# Reading a binder interface on GlcG, one substitution at a time

The target is the GlcG protein from Pseudomonadota, and the binder is a 72-residue miniprotein. Each step below changes the best design found so far, called the current lead.

Target sequence: MSDRNSVSDVYLRPQITLSAAKKIIAAALNAAKESNLSLSVAVVDAAGDLTAFERSDRASGVTIDVALAKARTAARLQAPSKLFEDFINSGLNSFLATPGVTPLQGGVPVVVDGQVIGAVGVSGASGEEDNAIATRAAAAL

Starting binder sequence: SEAERRRRVAELMVRLADDIADDVVEAGGGSEAARREARVLRRNALRVLLVLFMEKFGNDPAETRYIEEHIR

This is the structural model for those sequences.
């Protein structure tokens, strides 16, 4: 079958399921418990739309939107949000104007079979702790 | 100089992508699966950084090619 010259009006990309998102959240909250941290954890799909969310009882309300923003940033970049935090911190401040990006570490894409299927965002501890937990949780599948 | 600044930014961008990869490998304990994920995320980071480089500095072929060579 020749498919060499076919042009499709659509392409396929994998999206995270709710089941996978729950595993990622469980991994993040278990890691938080090991360090006595209270966090919000958001999982978005590859388009950046919220798939699942959990907040520790003592995580402050601001962590809700921050976790979501970090997850959306990672989905849009298809790369960890730490990329932008480090980029801005190196002195290239005009990139703060980049629309739709929150330059705070703690958002990490979820990769399966070489493709980004969604992203996880973590907020509530130090940026480094948030990012370490998000990186570990993203790898839980 | 402008040329020196562009070169330093391009080099920084590659280093930031390498740091992303290192974080991913470390989080996965150095496993082969973690290394494969790190390569994907590094490539994606470089693609984003290339877009940002061109937004800031225009279509400079020397530094743009430097970043592009690291994507693959």
């Amino acid at each position: 079958m020749s498919d060499r010259n076919s042009v499709s009006d659509v392409y396929l990309r994998p999206q995270i399921t709710l089941s996978a998102a729950k595993k990622i959240i469980a991994a993040a909250l278990n890691a938080a418990k090991e360090s006595n941290l209270s966090l919000s954890v958001a999982v978005v799909d590859a388009a950046g739309d919220l798939t699942a969310f959990e907040r520790s009882d003592r995580a402050s309300g601001v962590t809700i939107d921050v976790a979501l923003a970090k997850a959306r940033t990672a989905a849009r970049l298809q790369a960890p949000s730490k990329l932008f935090e480090d980029f801005i911190n190196s002195g290239l401040n005009s990139f703060l104007a980049t629309p739709g990006v929150t330059p705070l570490q703690g958002g990490v894409p979820v990769v399966v079979d070489g493709q980004v299927i969604g992203a996880v965002g973590v907020s509530g501890a130090s940026g480094e702790e948030d990012n370490a937990i998000a990186t570990r949780a993203a790898a839980a599948l | 100089s402008e040329a020196e600044r562009r070169r330093r930014v391009a080099e920084l961008m590659v280093r930031l992508a390498d740091d992303i990869a290192d974080d991913v490998v470390e989080a996965g304990g150095g496993s082969e699966a973690a290394r494969r994920e790190a390569r994907v995320l590094r490539r994606n980071a470089l693609r984003v950084l290339l877009v940002l480089f061109m937004e800031k500095f225009g279509n400079d072929p020397a530094e743009t090619r430097y970043i592009e060579e690291h994507i693959r």

## The site

Two binder helices lie against the target. Helix 1 brings Val9, Leu12, Met13, Leu16, Ile20, Asp23 and Ala27. Helix 2 brings Glu37, Val40, Leu41, Asn44, Ala45, Val48, Leu49, Leu52 and Lys56.

The target's side is largely greasy: Leu77, Pro80, Leu83, Leu92, Pro109 and Val111, with an aromatic cluster of Phe84, Phe87 and Phe95. Polar and charged groups sit among them, notably Gln78, Lys82, Asp86 and Ser94. At the start, binder Asn44 hydrogen-bonds to the backbone of target Gln78, Asp23 forms a salt bridge with Lys82, and Lys56 hydrogen-bonds to Ser94.

The structures are computed, and so is the direction of every binding change; no measurement has confirmed either. Whether any of these designs really binds is unknown.

## Pro80 at one helix, the phenylalanines at the other

Step 1. Should Ile20Ser + Leu52Gln be avoided? In the starting design, Ile20 on helix 1 packs against target Pro80, Lys82 and Leu83, while Leu52 on helix 2 packs against Phe84, Phe87 and Phe95.

Prediction: Yes, predicted binding drops. Ser20 keeps only a faint touch on Pro80, and Gln52 loses Phe87. Two polar side chains probably suit these greasy surfaces less well, though the pair does not show which one costs more. The starting design remains the current lead.

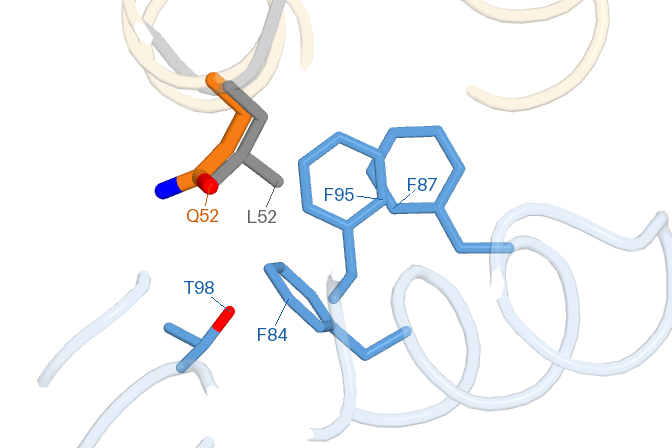
Leu52Gln beside target Phe84, Phe87, Phe95 and Thr98, with the old side chain in gray, the new one in orange and the target's residues in blue. Dashes in these pictures mark polar contacts in a single prediction; the discussion ignores those that don't recur across predictions.

## Leu41 and the Val111 strand

Step 2. Leu41 on helix 2 packs against target Pro80, Pro109 and Val111. Would you be able to tell me whether Leu41Ala damages the interface between this binder and the target?

Prediction: Yes, binding likely suffers, and by a large margin. The model gives no dependable placement for Ala41, so its contacts cannot be read. The likely reason is size: alanine is too small to fill the space leucine occupied. The lead is unchanged.

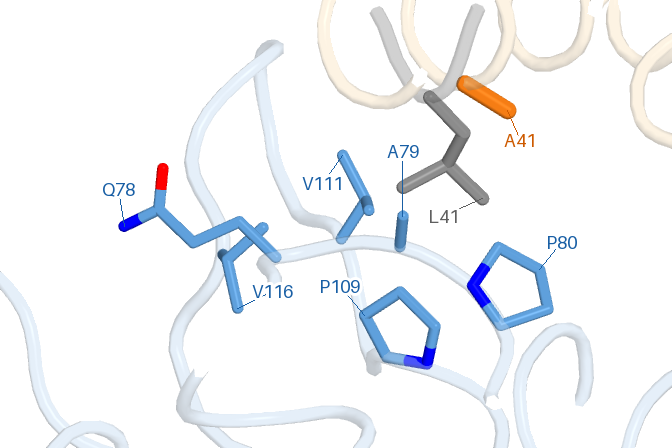
Leu41Ala, drawn with target Gln78, Ala79, Pro80, Pro109, Val111 and Val116.

Step 3. Predict the consequence of Leu41Tyr + Ala45Lys for target engagement. Leu41 has the contacts just described; Ala45, also on helix 2, packs against target Leu83.

Prediction: Probably much weaker engagement. Neither new side chain can be placed reliably. A bulkier, partly polar ring at 41 and a charge facing Leu83 at 45 are both plausible causes, and the pair cannot separate them. The lead stays as it was.

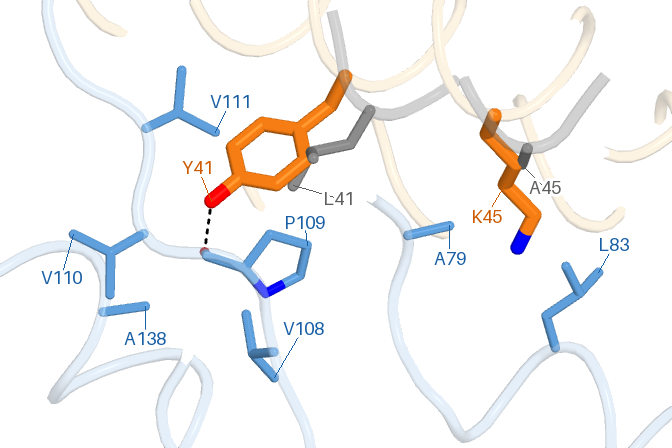
Leu41Tyr + Ala45Lys, drawn with target residues including Ala79, Leu83, Pro109 and Val111.

## Positions 20, 52 and 23

Step 4. Ile20 still packs against target Pro80, Lys82 and Leu83, and Leu52 against Phe84, Phe87 and Phe95. Would you be so kind as to tell me whether the Ile20Val + Leu52Phe variant binds the target more tightly or more loosely than the current lead does?

Prediction: More tightly than the lead, by a plain margin. Val20 keeps Pro80 and Leu83 but gives up Lys82; Phe52 keeps all three phenylalanines and adds Thr98. An aromatic ring plausibly suits this aromatic cluster, but the gain belongs to the pair. Both substitutions are carried forward in the new current lead.

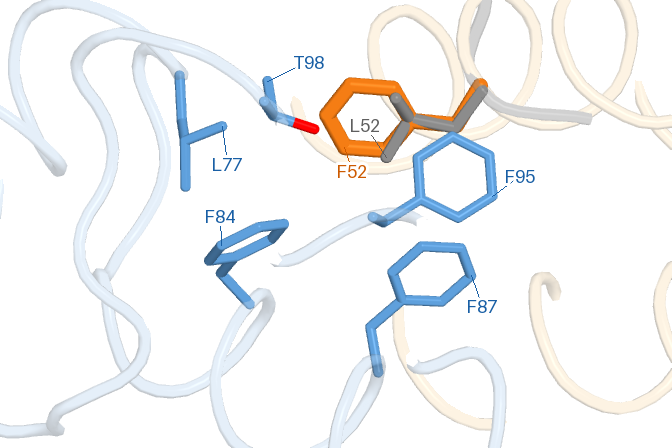
Leu52Phe, drawn with target Leu77, Phe84, Phe87, Phe95 and Thr98.

Step 5. In this lead, Asp23 on helix 1 only grazes target Lys82. Suppose Asp23Phe were present. Would this binder become a poorer binder of the target?

Prediction: Yes, a poorer one is expected. Yet Phe23 packs against Pro80, Lys82, Asn131 and Thr135, so the contact list alone does not explain the loss. One possibility is that a negative charge near the positive Lys82 is worth more than the added greasy surface. Asp23 stays in the lead.

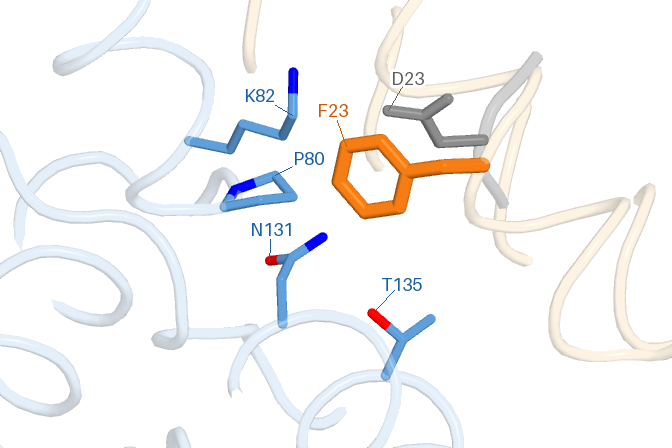
Asp23Phe, drawn with target Pro80, Lys82, Asn131 and Thr135.

## Position 37, and Lys56 near Ser94

Step 6. Should Glu37Thr + Lys56Tyr be avoided? Glu37, on helix 2, packs against target Val111. Lys56, further along the same helix, hydrogen-bonds to Ser94 and packs against Phe95.

Prediction: Not necessarily; the pair is predicted to be about neutral. Thr37 keeps Val111. Tyr56 loses the hydrogen bond but packs against both Leu92 and Phe95, so aromatic packing may make up for the lost polar contact. Neither substitution is adopted.

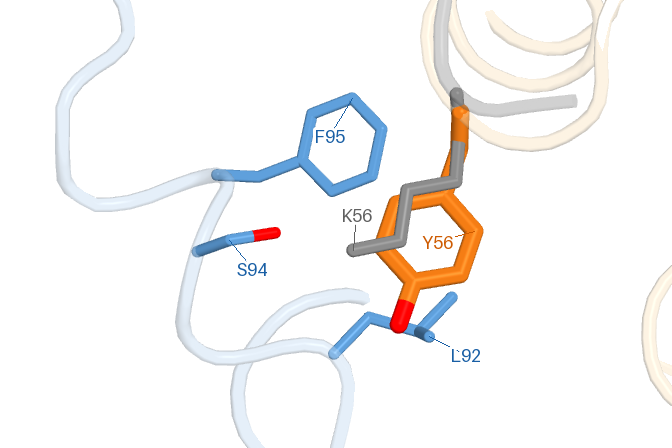
Lys56Tyr, drawn with target Leu92, Ser94 and Phe95.

## Asn44 at Gln78

Step 7. Asn44 on helix 2 packs against target Gln78 and hydrogen-bonds to its backbone; Phe52 packs against Phe84, Phe87, Phe95 and Thr98. Would you be able to tell me whether Asn44Gln + Phe52Asp damages this interface?

Prediction: Yes, binding likely suffers badly. Neither replacement has a trustworthy position in the model. An acid among phenylalanines is an obvious suspect, but the longer side chain at 44 may also contribute, and this step cannot divide the blame. The lead is unchanged.

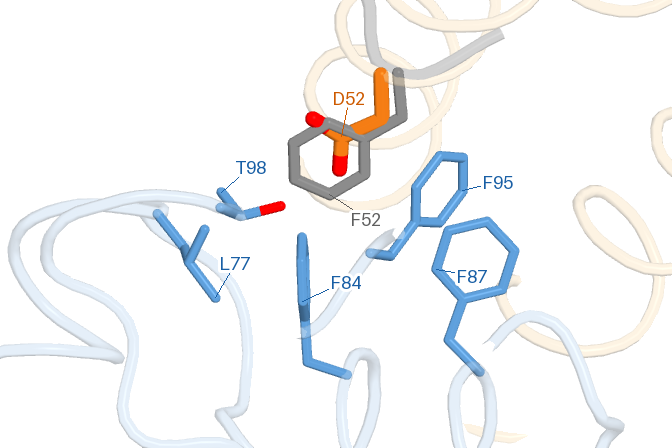
Phe52Asp, drawn with target Leu77, Phe84, Phe87, Phe95 and Thr98.

Step 8. Predict the consequence of Asn44Lys alone for target engagement, given Asn44's packing and hydrogen bond at Gln78.

Prediction: Probably much weaker engagement. Lys44 leaves Gln78 and packs against target Val116 instead. The likely reason is that a long, charged side chain does not replace the compact polar contact asparagine makes. Asn44 stays.

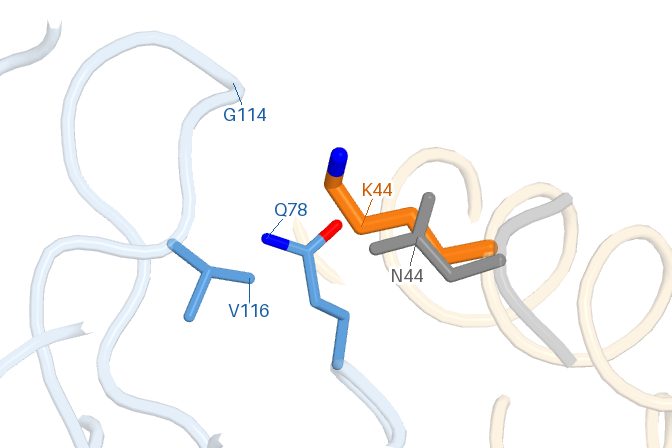
Asn44Lys, drawn with target Gln78, Gly114 and Val116.

## Leu16 at Asp86 and Phe87

Step 9. Leu16 on helix 1 packs against target Asp86 and Phe87. Would the Leu16Val variant bind the target more tightly or more loosely than the current lead does?

Prediction: More loosely, unfortunately, and by a large margin. Val16 picks up Leu83 and keeps Asp86 but loses Phe87. Valine is smaller than leucine, which may leave the aromatic ring poorly covered. Leu16 is retained.

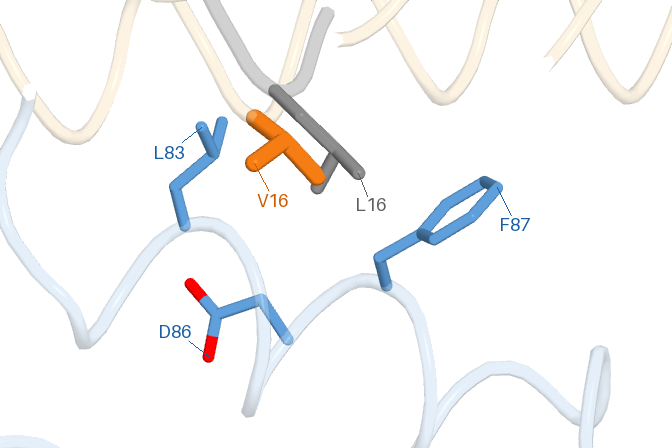
Leu16Val, drawn with target Leu83, Asp86 and Phe87.

## The Phe95 end of helix 2

Step 10. Suppose Lys56Gln were present, in place of the lysine that hydrogen-bonds to Ser94 and packs against Phe95. Would this binder become a poorer binder of the target?

Prediction: Yes, a poorer one is expected. Gln56 still packs against Phe95, but the hydrogen bond to Ser94 is gone. Losing that bond without gaining new packing is the likely cost, which sets glutamine apart from the tyrosine tried earlier. Lys56 stays.

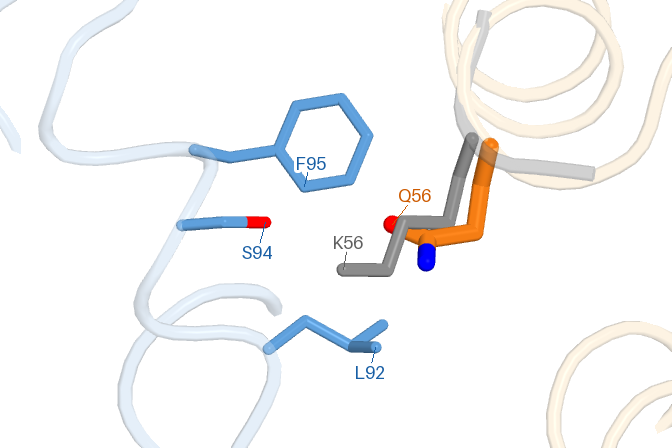
Lys56Gln, drawn with target Leu92, Ser94 and Phe95.

Step 11. Should Ala17Val + Phe52Arg be avoided? Ala17 on helix 1 just brushes target Leu83; Phe52 packs against Phe84, Phe87, Phe95 and Thr98.

Prediction: Yes, predicted binding drops sharply. Val17 now packs against Leu83. Arg52 hydrogen-bonds to Thr98 and to the backbone of Ser94, but keeps only Phe95 of the three phenylalanines. Binder Val20 and Leu49 both lose Leu83. Extra bulk at 17 and a charge at 52 are both candidates, unseparated here. The lead holds.

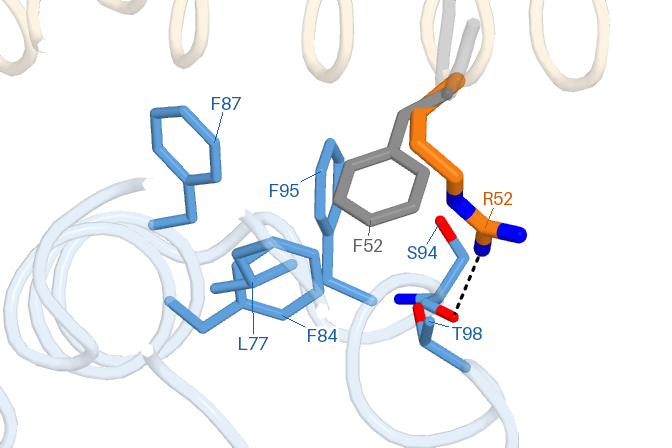
Phe52Arg, drawn with target residues including Phe84, Phe87, Ser94, Phe95 and Thr98.

Step 12. Glu37 packs against target Val111, and Phe52 keeps its contacts with the three phenylalanines and Thr98. Would you be able to tell me whether Glu37Thr + Phe52Leu damages the interface?

Prediction: No, binding likely holds at about the same level. Thr37 keeps Val111; Leu52 keeps Phe84 and Phe95 but not Phe87 or Thr98. Leucine is still large and greasy, which may be enough here. The pair is not carried forward.

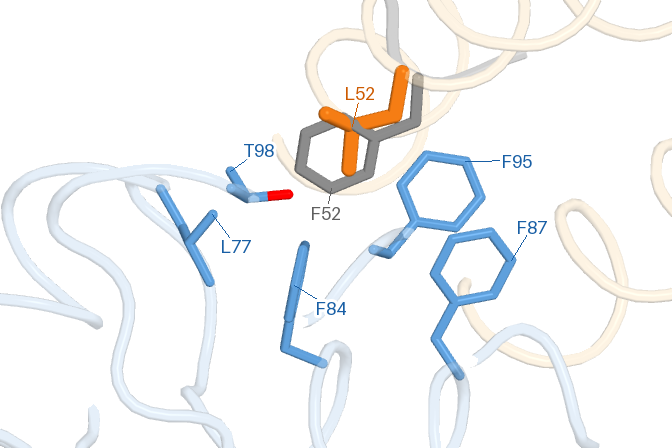
Phe52Leu, drawn with target Leu77, Phe84, Phe87, Phe95 and Thr98.

## Ala17 beside Leu83

Step 13. Predict the consequence of Ala17Val alone for target engagement, where alanine barely meets target Leu83.

Prediction: Probably much weaker engagement. Val17 does pack against Leu83, but Val20 and Leu49 lose that residue and Phe52 loses Phe87. The added bulk plausibly disturbs its neighbors by more than its own contact repays. Ala17 stays.

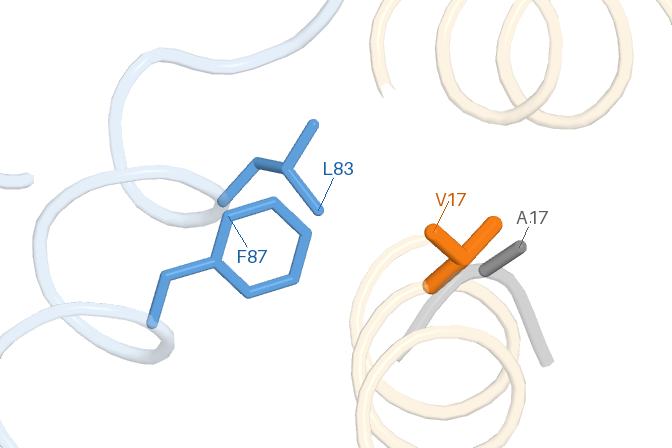
Ala17Val, drawn with target Leu83 and Phe87.

Step 14. Would the Ala17Leu variant, at the same lightly used position, bind the target more tightly or more loosely than the current lead does?

Prediction: More loosely, again by a large margin. Leu17 finds no lasting contact with the target, and Val20 loses Leu83. As with valine, the likely problem is size at a place that suits a small residue. The lead is unchanged.

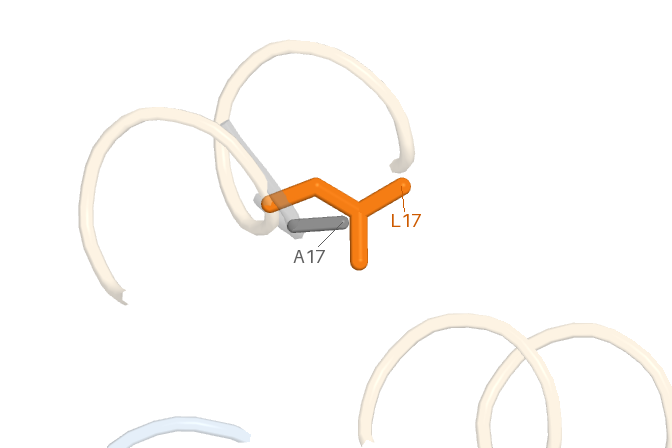
Ala17Leu, with no target residue close enough to be drawn.

## Helix faces around Phe84, Leu83 and Phe87

Step 15. Suppose Phe52Ile were present, replacing the ring that meets target Phe84, Phe87, Phe95 and Thr98. Would this binder become a poorer binder of the target?

Prediction: Yes, a poorer one is expected. Ile52 keeps all three phenylalanines and loses only Thr98, so the contacts explain little. Losing the ring cannot be the whole story, since leucine came without a clear cost in its pair with Glu37Thr. Phe52 stays.

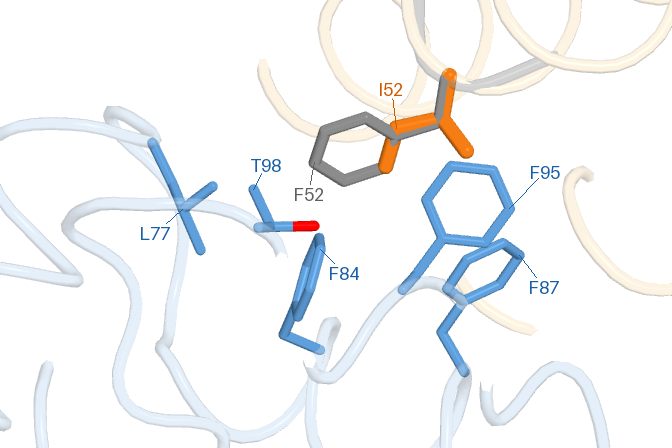
Phe52Ile, drawn with target Leu77, Phe84, Phe87, Phe95 and Thr98.

Step 16. Should Leu16Phe + Ala45Glu be avoided? Leu16 packs against target Asp86 and Phe87, and Ala45 against Leu83.

Prediction: Yes, predicted binding drops severely. The model settles on no reliable position for either side chain. A larger ring at 16 and an acid against greasy Leu83 are both possible causes, and the pair leaves them tangled. The lead holds.

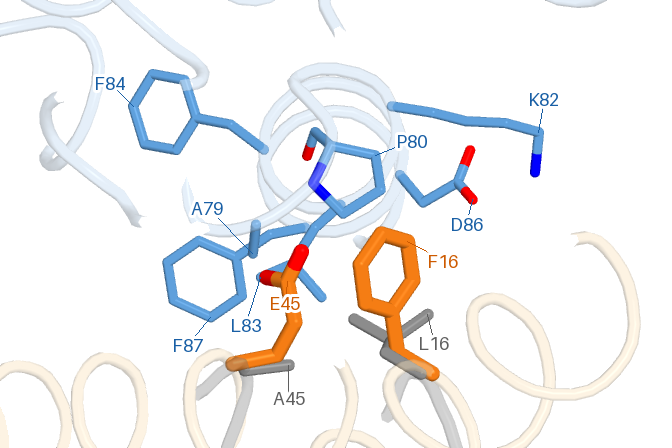
Leu16Phe + Ala45Glu laid onto the earlier design's pose, with target residues including Leu83, Asp86 and Phe87.

Step 17. Leu49 on helix 2 packs against target Leu83 and Phe87. Would you be able to tell me whether Leu49Ala damages the interface?

Prediction: No, it likely benefits binding, by a plain margin. Ala49 itself barely reaches Phe87, and Phe52 loses that residue. Meanwhile Met13 gains Phe95, Val40 gains Val111 and Val48 gains Leu83. A smaller side chain may let its neighbors settle better. Leu49Ala joins Ile20Val and Leu52Phe in the new current lead.

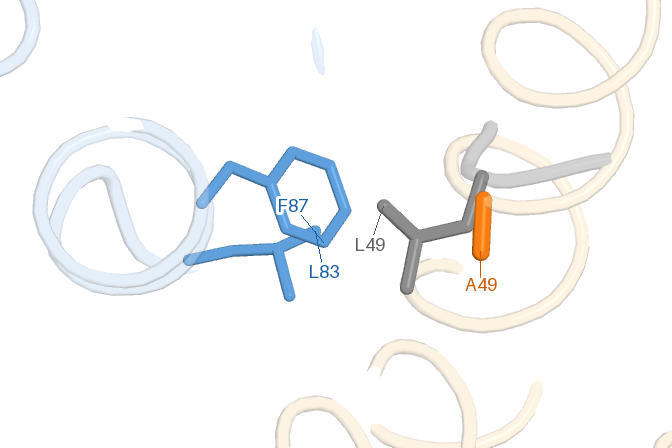
Leu49Ala, drawn with target Leu83 and Phe87.

Step 18. Predict the consequence of Leu16Ile + Glu37Thr for target engagement. Leu16 packs against target Asp86 and Phe87, Glu37 against Val111.

Prediction: Probably stronger engagement, again by a plain margin. Ile16 keeps both contacts and adds Leu83; Thr37 keeps Val111. Elsewhere, Met13 gains Leu92 and Leu41 gains Pro80. Isoleucine has more greasy bulk than the valine that fared badly here, which may help it cover Phe87, but the credit is shared by the pair. Both substitutions enter the current lead.

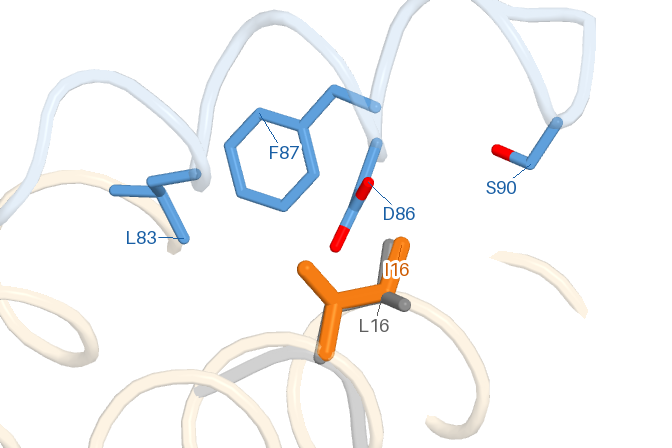
Leu16Ile, drawn with target Leu83, Asp86, Phe87 and Ser90.

Step 19. In this lead, Phe52 packs against target Phe84, Phe95 and Thr98. Would the Phe52Leu variant bind the target more tightly or more loosely?

Prediction: Neither; it is expected to bind about as well. Leu52 gains Phe87 and loses Thr98, while Val48 loses Phe84. These modest exchanges may roughly cancel. Phe52 is kept.

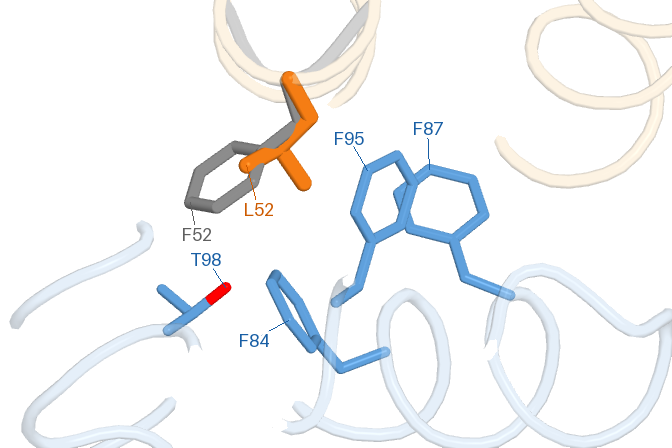
Phe52Leu, drawn with target Phe84, Phe87, Phe95 and Thr98.

## The finished interface

The overall best is the lead carrying Leu16Ile, Ile20Val, Glu37Thr, Leu49Ala and Leu52Phe. It is predicted to bind far better than the starting design.

Final binder sequence: SEAERRRRVAELMVRIADDVADDVVEAGGGSEAARRTARVLRRNALRVALVFFMEKFGNDPAETRYIEEHIR

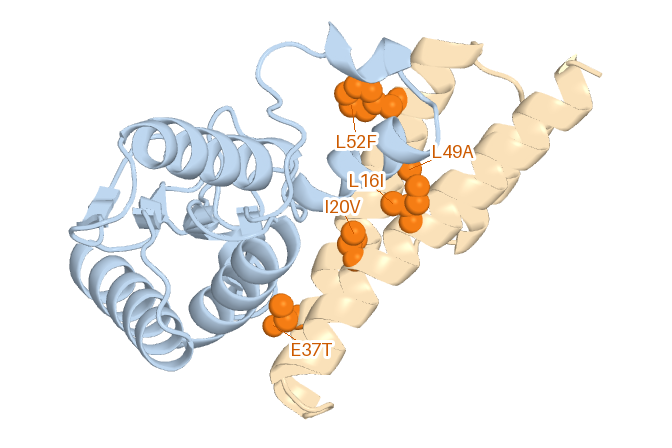
The whole final complex, with the target in pale blue, the binder in pale orange and the side chains that differ from the start as orange spheres.

## What this target wants from a binder

The predictions favor a greasy two-helix face with a few well-placed polar contacts. On helix 2, position 41 needs a side chain that fills the space by Pro80, Pro109 and Val111: leucine serves, and alanine is too small. Position 52 wants a large greasy residue against the phenylalanines. Phenylalanine and leucine look about equal there and isoleucine worse; polar or charged choices appeared only in losing pairs, so caution about them is reasonable but not isolated.

Position 44 favors asparagine, whose side chain hydrogen-bonds to the backbone of Gln78; lysine is strongly disfavored. Position 56 favors lysine, which combines a hydrogen bond to Ser94 with packing on Phe95. Tyrosine may substitute, judging from a neutral pair, while glutamine costs binding.

On helix 1, position 16 should cover Phe87. Valine falls well short of leucine, and isoleucine does well in the final setting, though it was tried only alongside Glu37Thr. Position 20 suits valine near Pro80, with its own share of the gain unproven. An acid at 23, near Lys82, is preferred to phenylalanine.

Small residues matter too. Position 17 should stay alanine, since both larger replacements are predicted to be very costly, and position 49 improves on becoming alanine. Position 45 is best left as alanine beside Leu83; lysine and glutamate each appeared there only in badly losing pairs. Position 37 tolerates threonine against Val111.

The broader lesson is that more contacts do not guarantee a better prediction: Asp23Phe and Ala17Val gain contacts and lose ground, while Leu49Ala gives up its own and gains.